# Side-chain substitutions in a nanobody against an oyster H15 domain

The binder covers a largely nonpolar helical face of its target, along with neighboring loops and a rim of lysines. The target is the H15 domain of sperm-specific H1/protamine-like protein type 2 from Ostrea edulis, and the binder is a 123-residue nanobody. All structures and effects on binding are inferred from computation rather than measured.

Target sequence: KKPTTLSMIVAAITAMKNRKGSSVQAIRKYILANNKGINTSHLGSAMKLAFAKGLKSGVLVRLKTSAGASGATGSFRVGK

Starting design: DVQLVESGGGLVQPGGSLRLSCAASGRTSSIKTMGWFRQAPGKEREFIGAILVVVDDTYYALSEKGRFTISRDNSKNTLYLQMNSLRPEDTAVYYCAANKGYYLSISEYFDYWGQGTLVTVSS

Predicted structure:
């Protein structure tokens, strides 16, 4: 079973244990290093959609320092 | 409080299949993530996979190369683990676990645990 991009993002943030959240760049690197079969040419757009889904559902939240950011930019943590 | 009870373990031949169930009861509306771990004799507890309940997304450990499928019956608060093509190295106690956040893969983030169900894969 292939994991969804959102689940890979959540797994990355959880595994990095960064209380100040994780940047998109750090999350991307973790996904590429820890999952096989990732289509690198499409990962960026998949992550953009996944961040949107995560924000809408409350699974992900932006850090306060990223309050003005949009899309797949800035830093995120998992929601509560 | 949340209580988790696993069932469906037993003896199965190599190459066989088995479906484990985990019934959740109590304050189940607080659960955001449900998943499966296993522990073979003499080894550390190993993450298998989990579901993020609100978005119905699943995540599997890299080591589980498509032989296992996690699913959920939310009308019964039941989590399933379908295991196919079983091998002797899959012999372990299988645990259902849950947390009230969106945490995956790391056992320390799971607040609720079942008592486990034994799966033995042997000819």
């Amino acid at each position: 079973k292939k994991p969804t991009t959102l689940s890979m993002i959540v797994a990355a943030i959880t595994a990095m244990k960064n209380r100040k959240g994780s940047s998109v760049q750090a999350i991307r690197k973790y996904i590429l290093a820890n999952n096989k079969g990732i289509n690198t040419s499409h990962l960026g757009s998949a992550m953009k959609l996944a961040f949107a889904k995560g924000l809408k559902s409350g699974v992900l939240v932006r850090l306060k320092t990223s309050a003005g950011a949009s899309g797949a930019t800035g830093s995120f943590r998992v929601g509560k | 409080d949340v209580q988790l009870v696993e069932s469906g373990g037993g003896l199965v031949q190599p190459g066989g299949s088995l479906r484990l169930s985990c019934a959740a009861s109590g304050r189940t509306s607080s659960i955001k993530t449900m998943g499966w771990f296993r522990q073979a004799p003499g080894k550390e507890r190993e993450f298998i996979g989990a579901i993020l309940v609100v978005v119905d997304d699943t995540y599997y450990a890299l080591s589980e190369k498509g032989r296992f499928t996690i699913s959920r019956d939310n009308s019964k608060n039941t989590l399933y683990l379908q295991m196919n093509s079983l091998r002797p190295e899959d012999t372990a106690v299988y645990y259902c676990a849950a947390n009230k956040g969106y945490y995956l893969s790391i056992s320390e983030y799971f607040d609720y645990w079942g008592q486990g169900t034994l799966v033995t894969v042997s000819s």

Numbering is sequential along each chain and follows no antibody scheme. In the starting binder's CDR2 loop, Leu52 and Tyr59 rest on the helical face, Val55 lies among target Leu6, Lys53 and Val59, and Asp57 makes polar contacts. CDR3 reaches from target Val10, Ala11 and Thr14 to the target's C-terminal stretch. Each step substitutes binder residues in the running best.

## Step 1: Val54 to Thr, Asp56 to Gly, Ser107 to Ala

The predicted interaction made by this variant loses strength against the running best. Binder Val54 only grazes target Ser57 and Val59, and the other two residues have no stable contact. The variant cannot be placed reliably, and the contacts do not explain the loss.

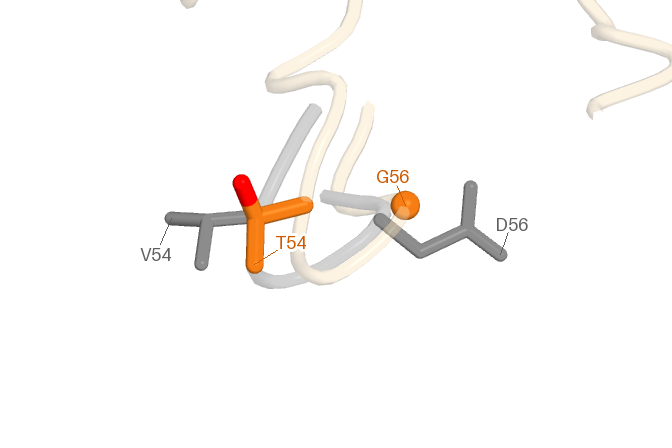
Val54 to Thr and Asp56 to Gly, with the old binder overlaid on the new pose, old side chains gray and new ones orange; target residues, otherwise blue, are too distant to appear. Dashes in these pictures mark polar contacts in a single prediction; the text counts only contacts that most of the models share.

## Step 2: Val55 to Trp, Tyr59 to Ile

For the binder carrying both substitutions, the modelled association is disfavored relative to the running best. Binder Val55 sits against target Leu6, Lys53 and Val59, while binder Tyr59 spans target Pro3, Ser7, Met8 and Ala11. The new pose is uncertain, but tryptophan may crowd the first site, or isoleucine may cover too little of the second.

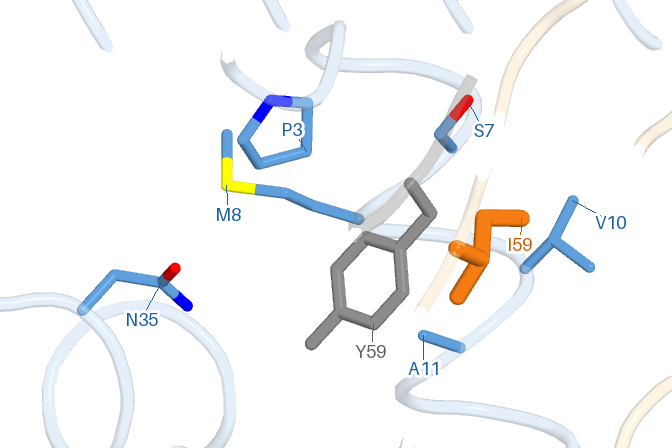
Tyr59 to Ile, with target Pro3, Ser7, Met8 and Ala11.

## Step 3: Leu104 to Ile

Leu104 to Ile appears to have essentially no effect on predicted binding, and it is not kept. Leucine contacts target Val10 and Ala11. An equally nonpolar isomer could do likewise, although the variant's placement is too doubtful to confirm this.

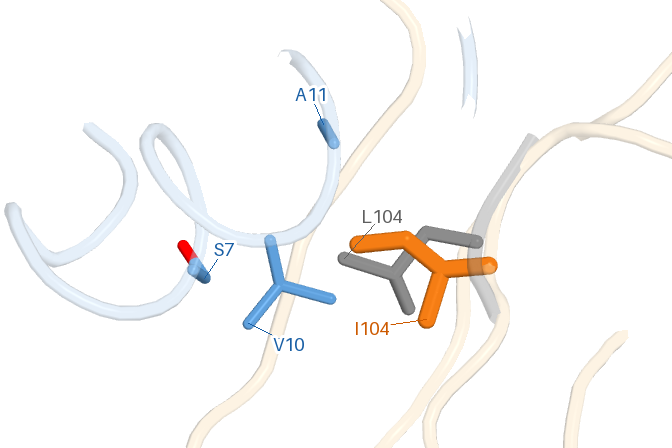
Leu104 to Ile, with target Ser7, Val10 and Ala11.

## Step 4: Ile106 to Ser

With Ile106 changed to Ser, computed binding is about the same, and the running best stands. Isoleucine leans on target Thr14, while the serine's contacts are unresolved. Tolerance of a small polar residue suggests that this packing contributes little.

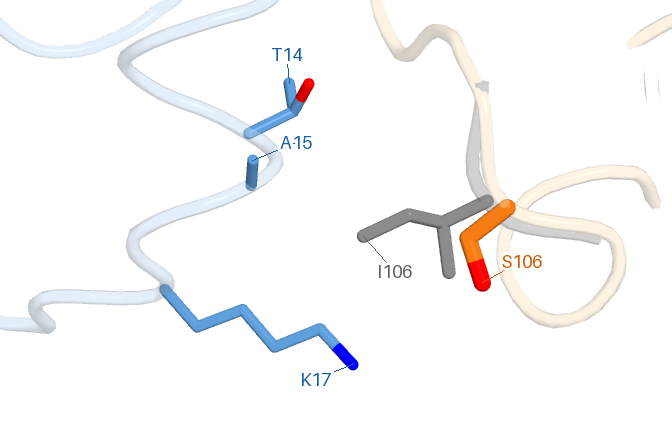
Ile106 to Ser, with target Thr14, Ala15 and Lys17.

## Step 5: Asp57 to His, Leu104 to Ile, Ile106 to Gln

With these substitutions, the predicted affinity falls. Binder Asp57 forms a hydrogen bond to target Thr4 and a salt bridge to target Lys53, and histidine lacks the negative charge for that bridge. Since the other two positions tolerate single changes, Asp57 is the likeliest source of the loss, but it is not isolated and no dependable pose emerges.

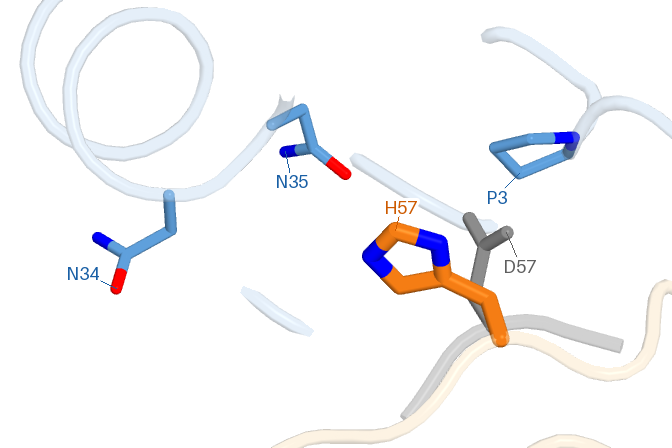
Asp57 to His, with the old binder overlaid on the new pose, and target Pro3, Asn34 and Asn35.

## Step 6: Tyr109 to Thr

The modelled interaction made by the Tyr109 to Thr variant loses strength against the running best. The tyrosine lies against target Thr14. Threonine may be too short to replace the ring there, though the new arrangement is unclear.

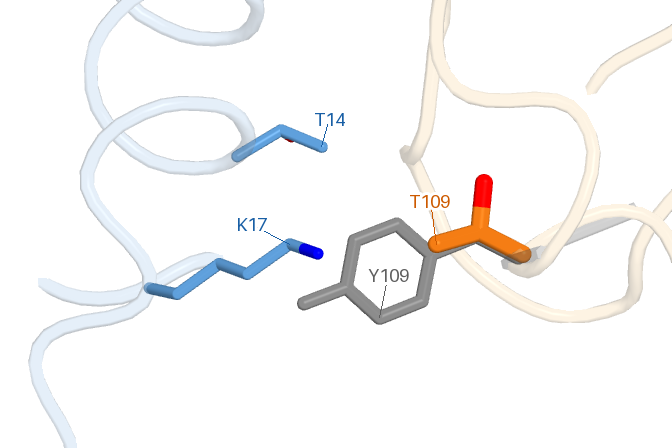
Tyr109 to Thr, with target Thr14 and Lys17.

## Step 7: Asn99 to Asp, Ser107 to Glu

For the binder carrying these two acidic residues, the predicted association is disfavored. Neither original residue holds a target contact, and the variant has no well-defined pose, so the cause is unknown. Added negative charge does not automatically suit a lysine-rich target.

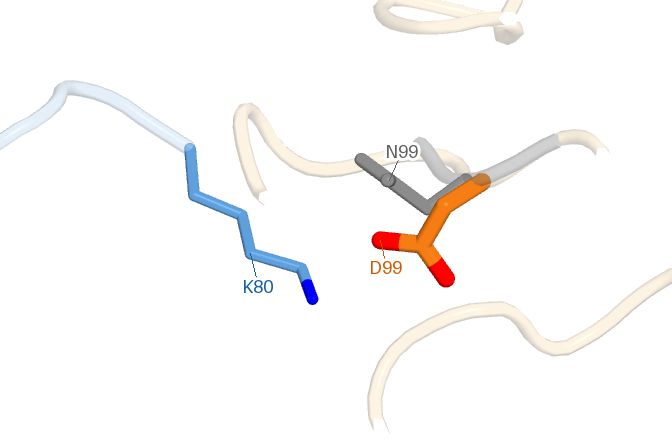
Asn99 to Asp, with target Lys80.

## Step 8: Val55 to Asn

Val55 to Asn appears to impair computed binding. Valine nestles among target Leu6, Lys53 and Val59. The variant cannot be positioned with confidence, but an amide plausibly fits poorly among these hydrocarbon chains, where it would shed water with few hydrogen bonds in return.

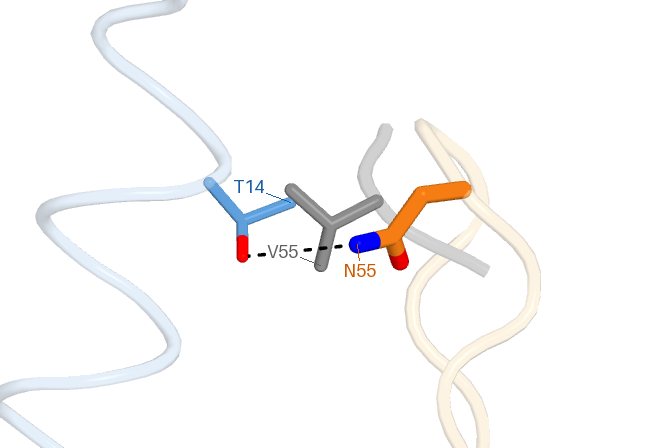
Val55 to Asn, with the old binder overlaid on the new pose, and target Thr14.

## Step 9: Leu52 to Met, Thr58 to Val, Tyr102 to Asn

Under these three substitutions, predicted binding suffers. Binder Leu52 contacts target Val10, binder Tyr102 covers target Val59 and Gly79, and binder Thr58 is marginal. Losing the aromatic ring is a plausible cause, but the pose is unreliable and the effects cannot be separated.

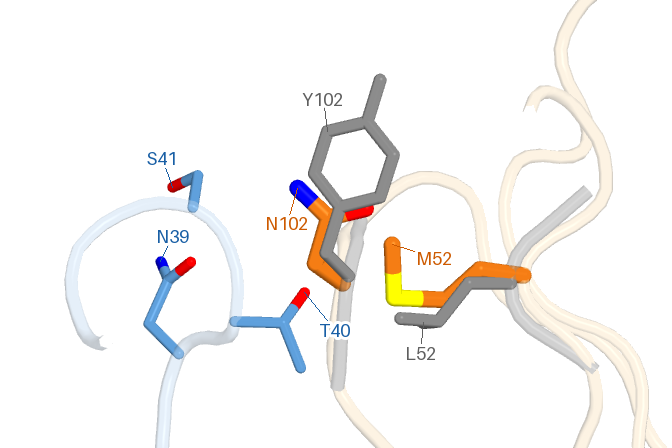
Tyr102 to Asn and Leu52 to Met, with the old binder overlaid on the new pose, and target Asn39, Thr40 and Ser41.

## Step 10: Val55 to Asp

With Val55 to Asp, the expected affinity falls. Aspartate could in principle pair with target Lys53, but no trustworthy pose supports this. As with asparagine, placing a polar group beside target Leu6 and Val59 is probably costly.

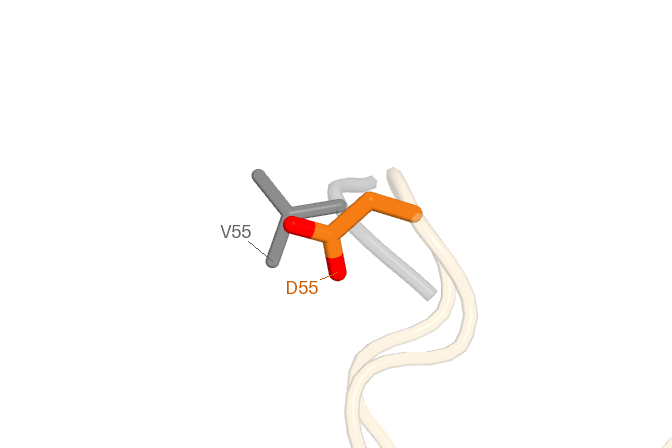
Val55 to Asp, with the old binder overlaid on the new pose and no target residue near enough to draw.

## Step 11: Gly101 to Ala

The predicted interaction made by the Gly101 to Ala variant gains greatly in strength, and this design becomes the running best. Glycine has no stable contact, whereas alanine rests against target Lys80. Neighboring binder Tyr102 adds packing with target Gly58 and a backbone-to-backbone hydrogen bond with target Gly79. The methyl group may both supply contact and restrict the loop to a shape that matches the target's C-terminal stretch.

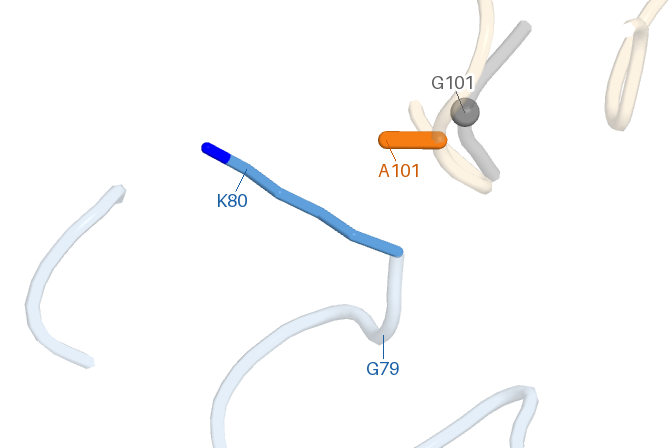
Gly101 to Ala, with target Gly79 and Lys80.

## Step 12: Glu108 to Asp

For the binder carrying Glu108 to Asp, the modelled association is on par with the running best, and glutamate stays. Either acid only brushes target Lys17. New hydrogen bonds from the binder's Phe68 backbone and Thr69 to target Lys1 bring no evident benefit.

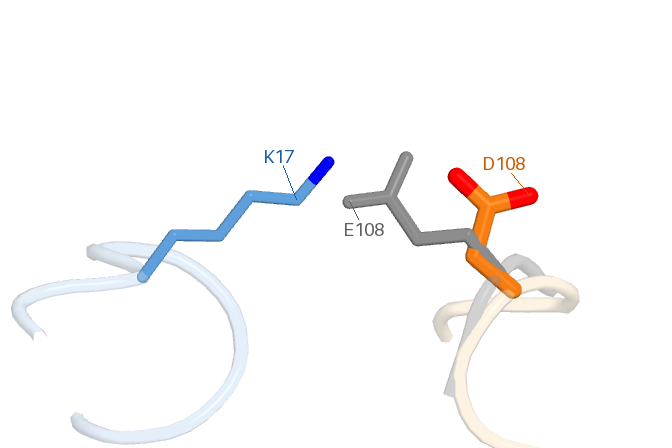
Glu108 to Asp, with target Lys17.

## Step 13: Tyr103 to Ser

Tyr103 to Ser appears to leave predicted binding about unchanged, and it is not carried forward. Tyrosine packs against target Thr14 and Val78, which serine scarcely reaches, while binder Lys32 gains contact with target Lys80. Either the ring contributes little or the new contact offsets its loss.

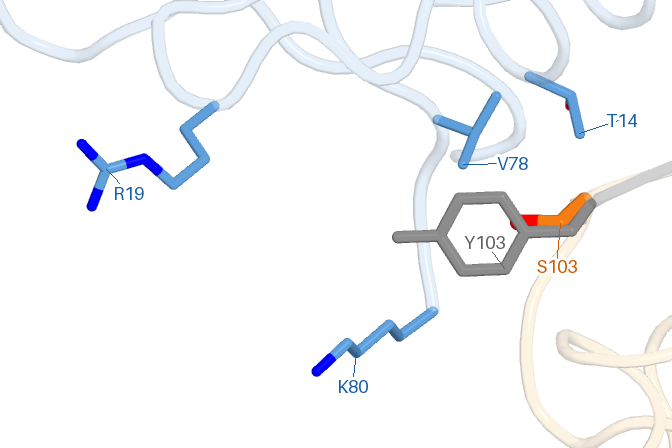
Tyr103 to Ser, with target Thr14, Arg19, Val78 and Lys80.

## Step 14: Asn99 to Ser, Ser105 to Asn

With this pair, computed binding improves, and both substitutions enter the running best. Binder position 99 makes no lasting contact in either form. Binder Ser105 only skims target Thr14, whereas the longer asparagine packs against target Ala11. Binder Lys32 and Leu104 also gain contacts with target Lys80 and Ser7, respectively. Fuller coverage of the helix may explain the gain, though neither substitution is tested alone.

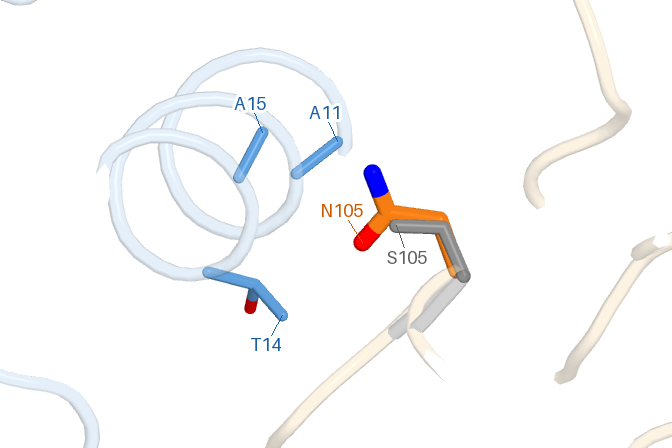
Ser105 to Asn, with target Ala11, Thr14 and Ala15.

## Step 15: Asp56 to Gly, Ser99 to Asn, Ala101 to Gly

With these substitutions, the predicted affinity falls slightly, and none is kept. Binder positions 56 and 99 still lack stable contacts. Packing is lost between binder Ala101 and target Lys80, binder Tyr102 and target Gly58, and binder Val55 and target Leu6.

The cost is small beside the gain in step 11. New contacts may compensate: binder Lys32 trades its packing for a hydrogen bond to the backbone of target Lys80, binder Asp57 meets target Leu6, and binder Thr58 pairs its backbone with that of target Thr4.

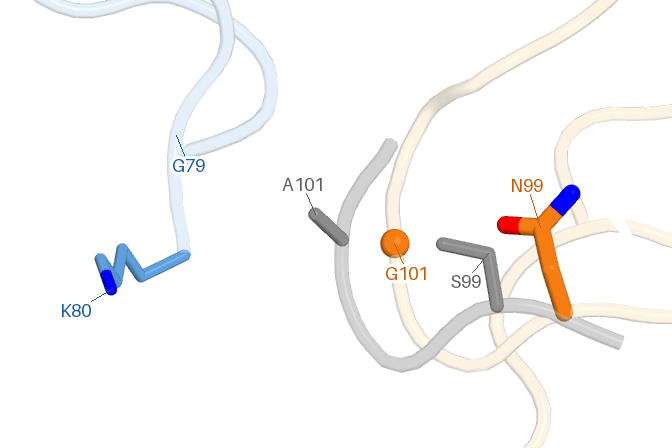
Ala101 to Gly and Ser99 to Asn, with target Gly79 and Lys80.

## Step 16: Val55 to Thr, Tyr102 to Glu

The modelled interaction made by this variant loses a great deal of strength against the running best. Both original residues contact target Val59, and the tyrosine also engages target Gly58 and Gly79. Making both more polar may strip the nonpolar cover from this patch. The variant has no credible pose, and each substitution's share is unknown.

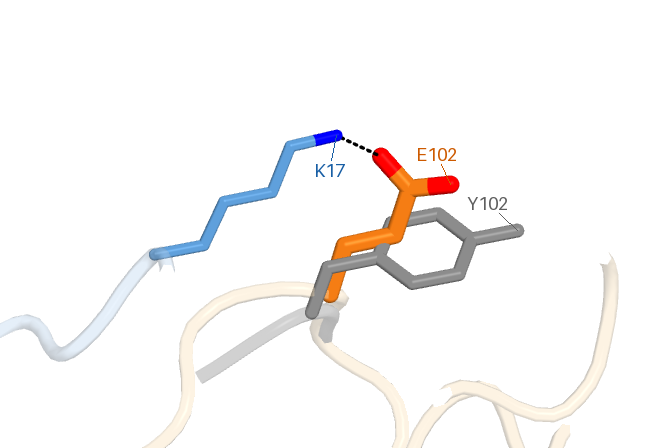
Tyr102 to Glu, with the old binder overlaid on the new pose, and target Lys17.

## Step 17: Asn105 to Met, Ile106 to Asn

For the binder carrying this pair, the predicted association is on par with the running best, which stands. Binder Met105 reaches target Ala15 as well as Ala11. However, binder Asn106 gives up the packing against target Thr14, and binder Leu104 loses target Ser7, so the changes may cancel.

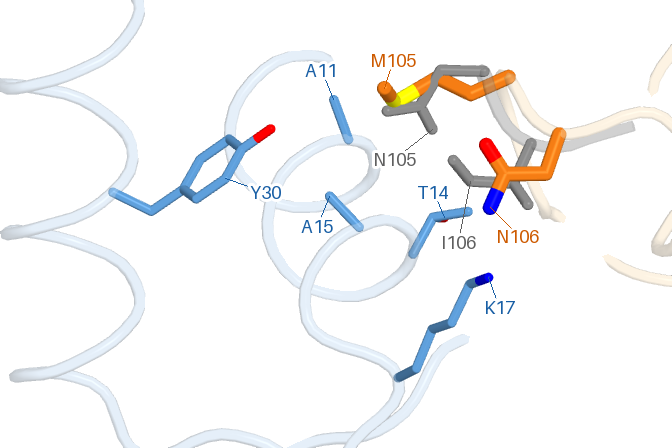
Asn105 to Met and Ile106 to Asn, with target Ala11, Thr14, Ala15 and Lys17.

## Step 18: Leu104 to Ile

In this background, Leu104 to Ile appears to impair computed binding slightly, and leucine stays. Isoleucine retains target Val10 and Ala11 but loses the packing against target Ser7 and a backbone hydrogen bond to target Thr14. Branching nearer the backbone may shift the loop, and new contacts from binder Thr58, Asn105 and Ile106 seem not to compensate fully. Together with step 3, this suggests at most a mild preference for leucine.

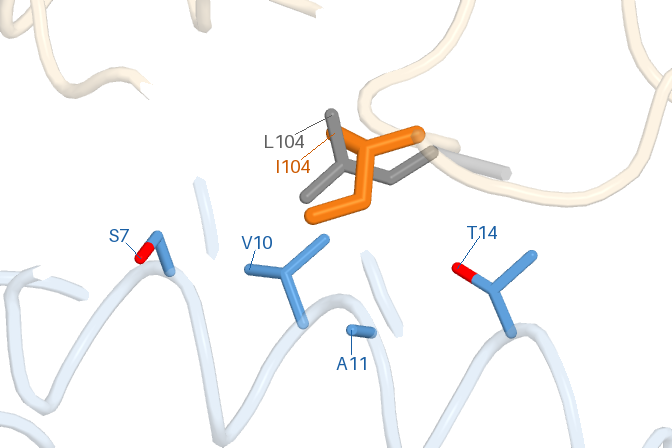
Leu104 to Ile, with target Ser7, Val10, Ala11 and Thr14.

## Step 19: Val54 to Thr, Thr58 to Val, Lys100 to Arg

Under these substitutions, predicted binding improves slightly, and all three are kept. Before and after, binder positions 54, 58 and 100 only graze target Ser57, Ser7 and Lys80, respectively, and position 54 loses a faint contact with target Val59. The contacts do not explain the gain.

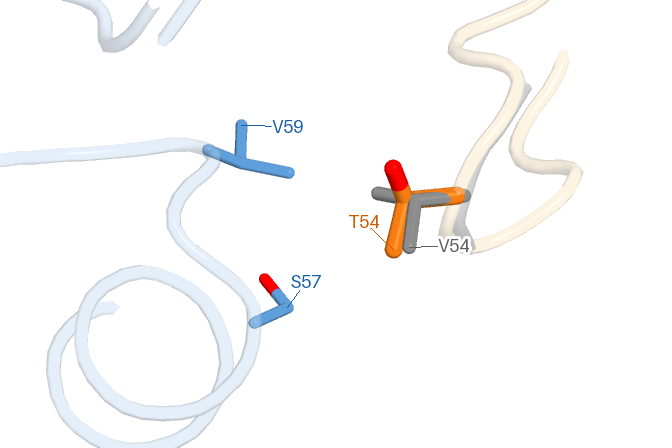
Val54 to Thr, with target Ser57 and Val59.

## The resulting design

The overall best design carries Val54 to Thr, Thr58 to Val, Asn99 to Ser, Lys100 to Arg, Gly101 to Ala and Ser105 to Asn. It is predicted to bind far better than the starting design, and its interface is modelled with confidence.

Final design: DVQLVESGGGLVQPGGSLRLSCAASGRTSSIKTMGWFRQAPGKEREFIGAILVTVDDVYYALSEKGRFTISRDNSKNTLYLQMNSLRPEDTAVYYCAASRAYYLNISEYFDYWGQGTLVTVSS

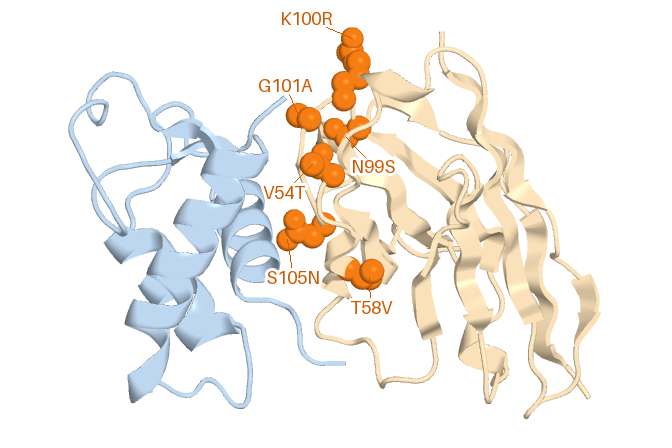
The final complex, with the target pale blue, the binder pale orange and side chains that differ from the start as orange spheres.

## What this target wants from a binder

The predictions favor a CDR3 that lies closely along target Gly79 and Lys80. Alanine at binder position 101 is the only substitution shown to give a large gain alone. They also favor nonpolar cover around target Val59, supplied by a compact valine at binder position 55 and probably by an aromatic ring at 102.

Along the target helix, the predictions favor tyrosine at binder position 109, leucine mildly at 104, and asparagine at 105 together with serine at 99. Binder Leu52 and Tyr59 supply further packing, and binder Asp57 pairs with target Lys53. All three seem worth keeping, although they are changed only in combinations. Binder positions 103 and 106 accept serine, and 108 accepts either acid.

The predictions argue against polar or charged residues at binder position 55, against replacing the ring at 109 and probably those at 59 and 102, and against adding acidic residues merely because the target is rich in lysine.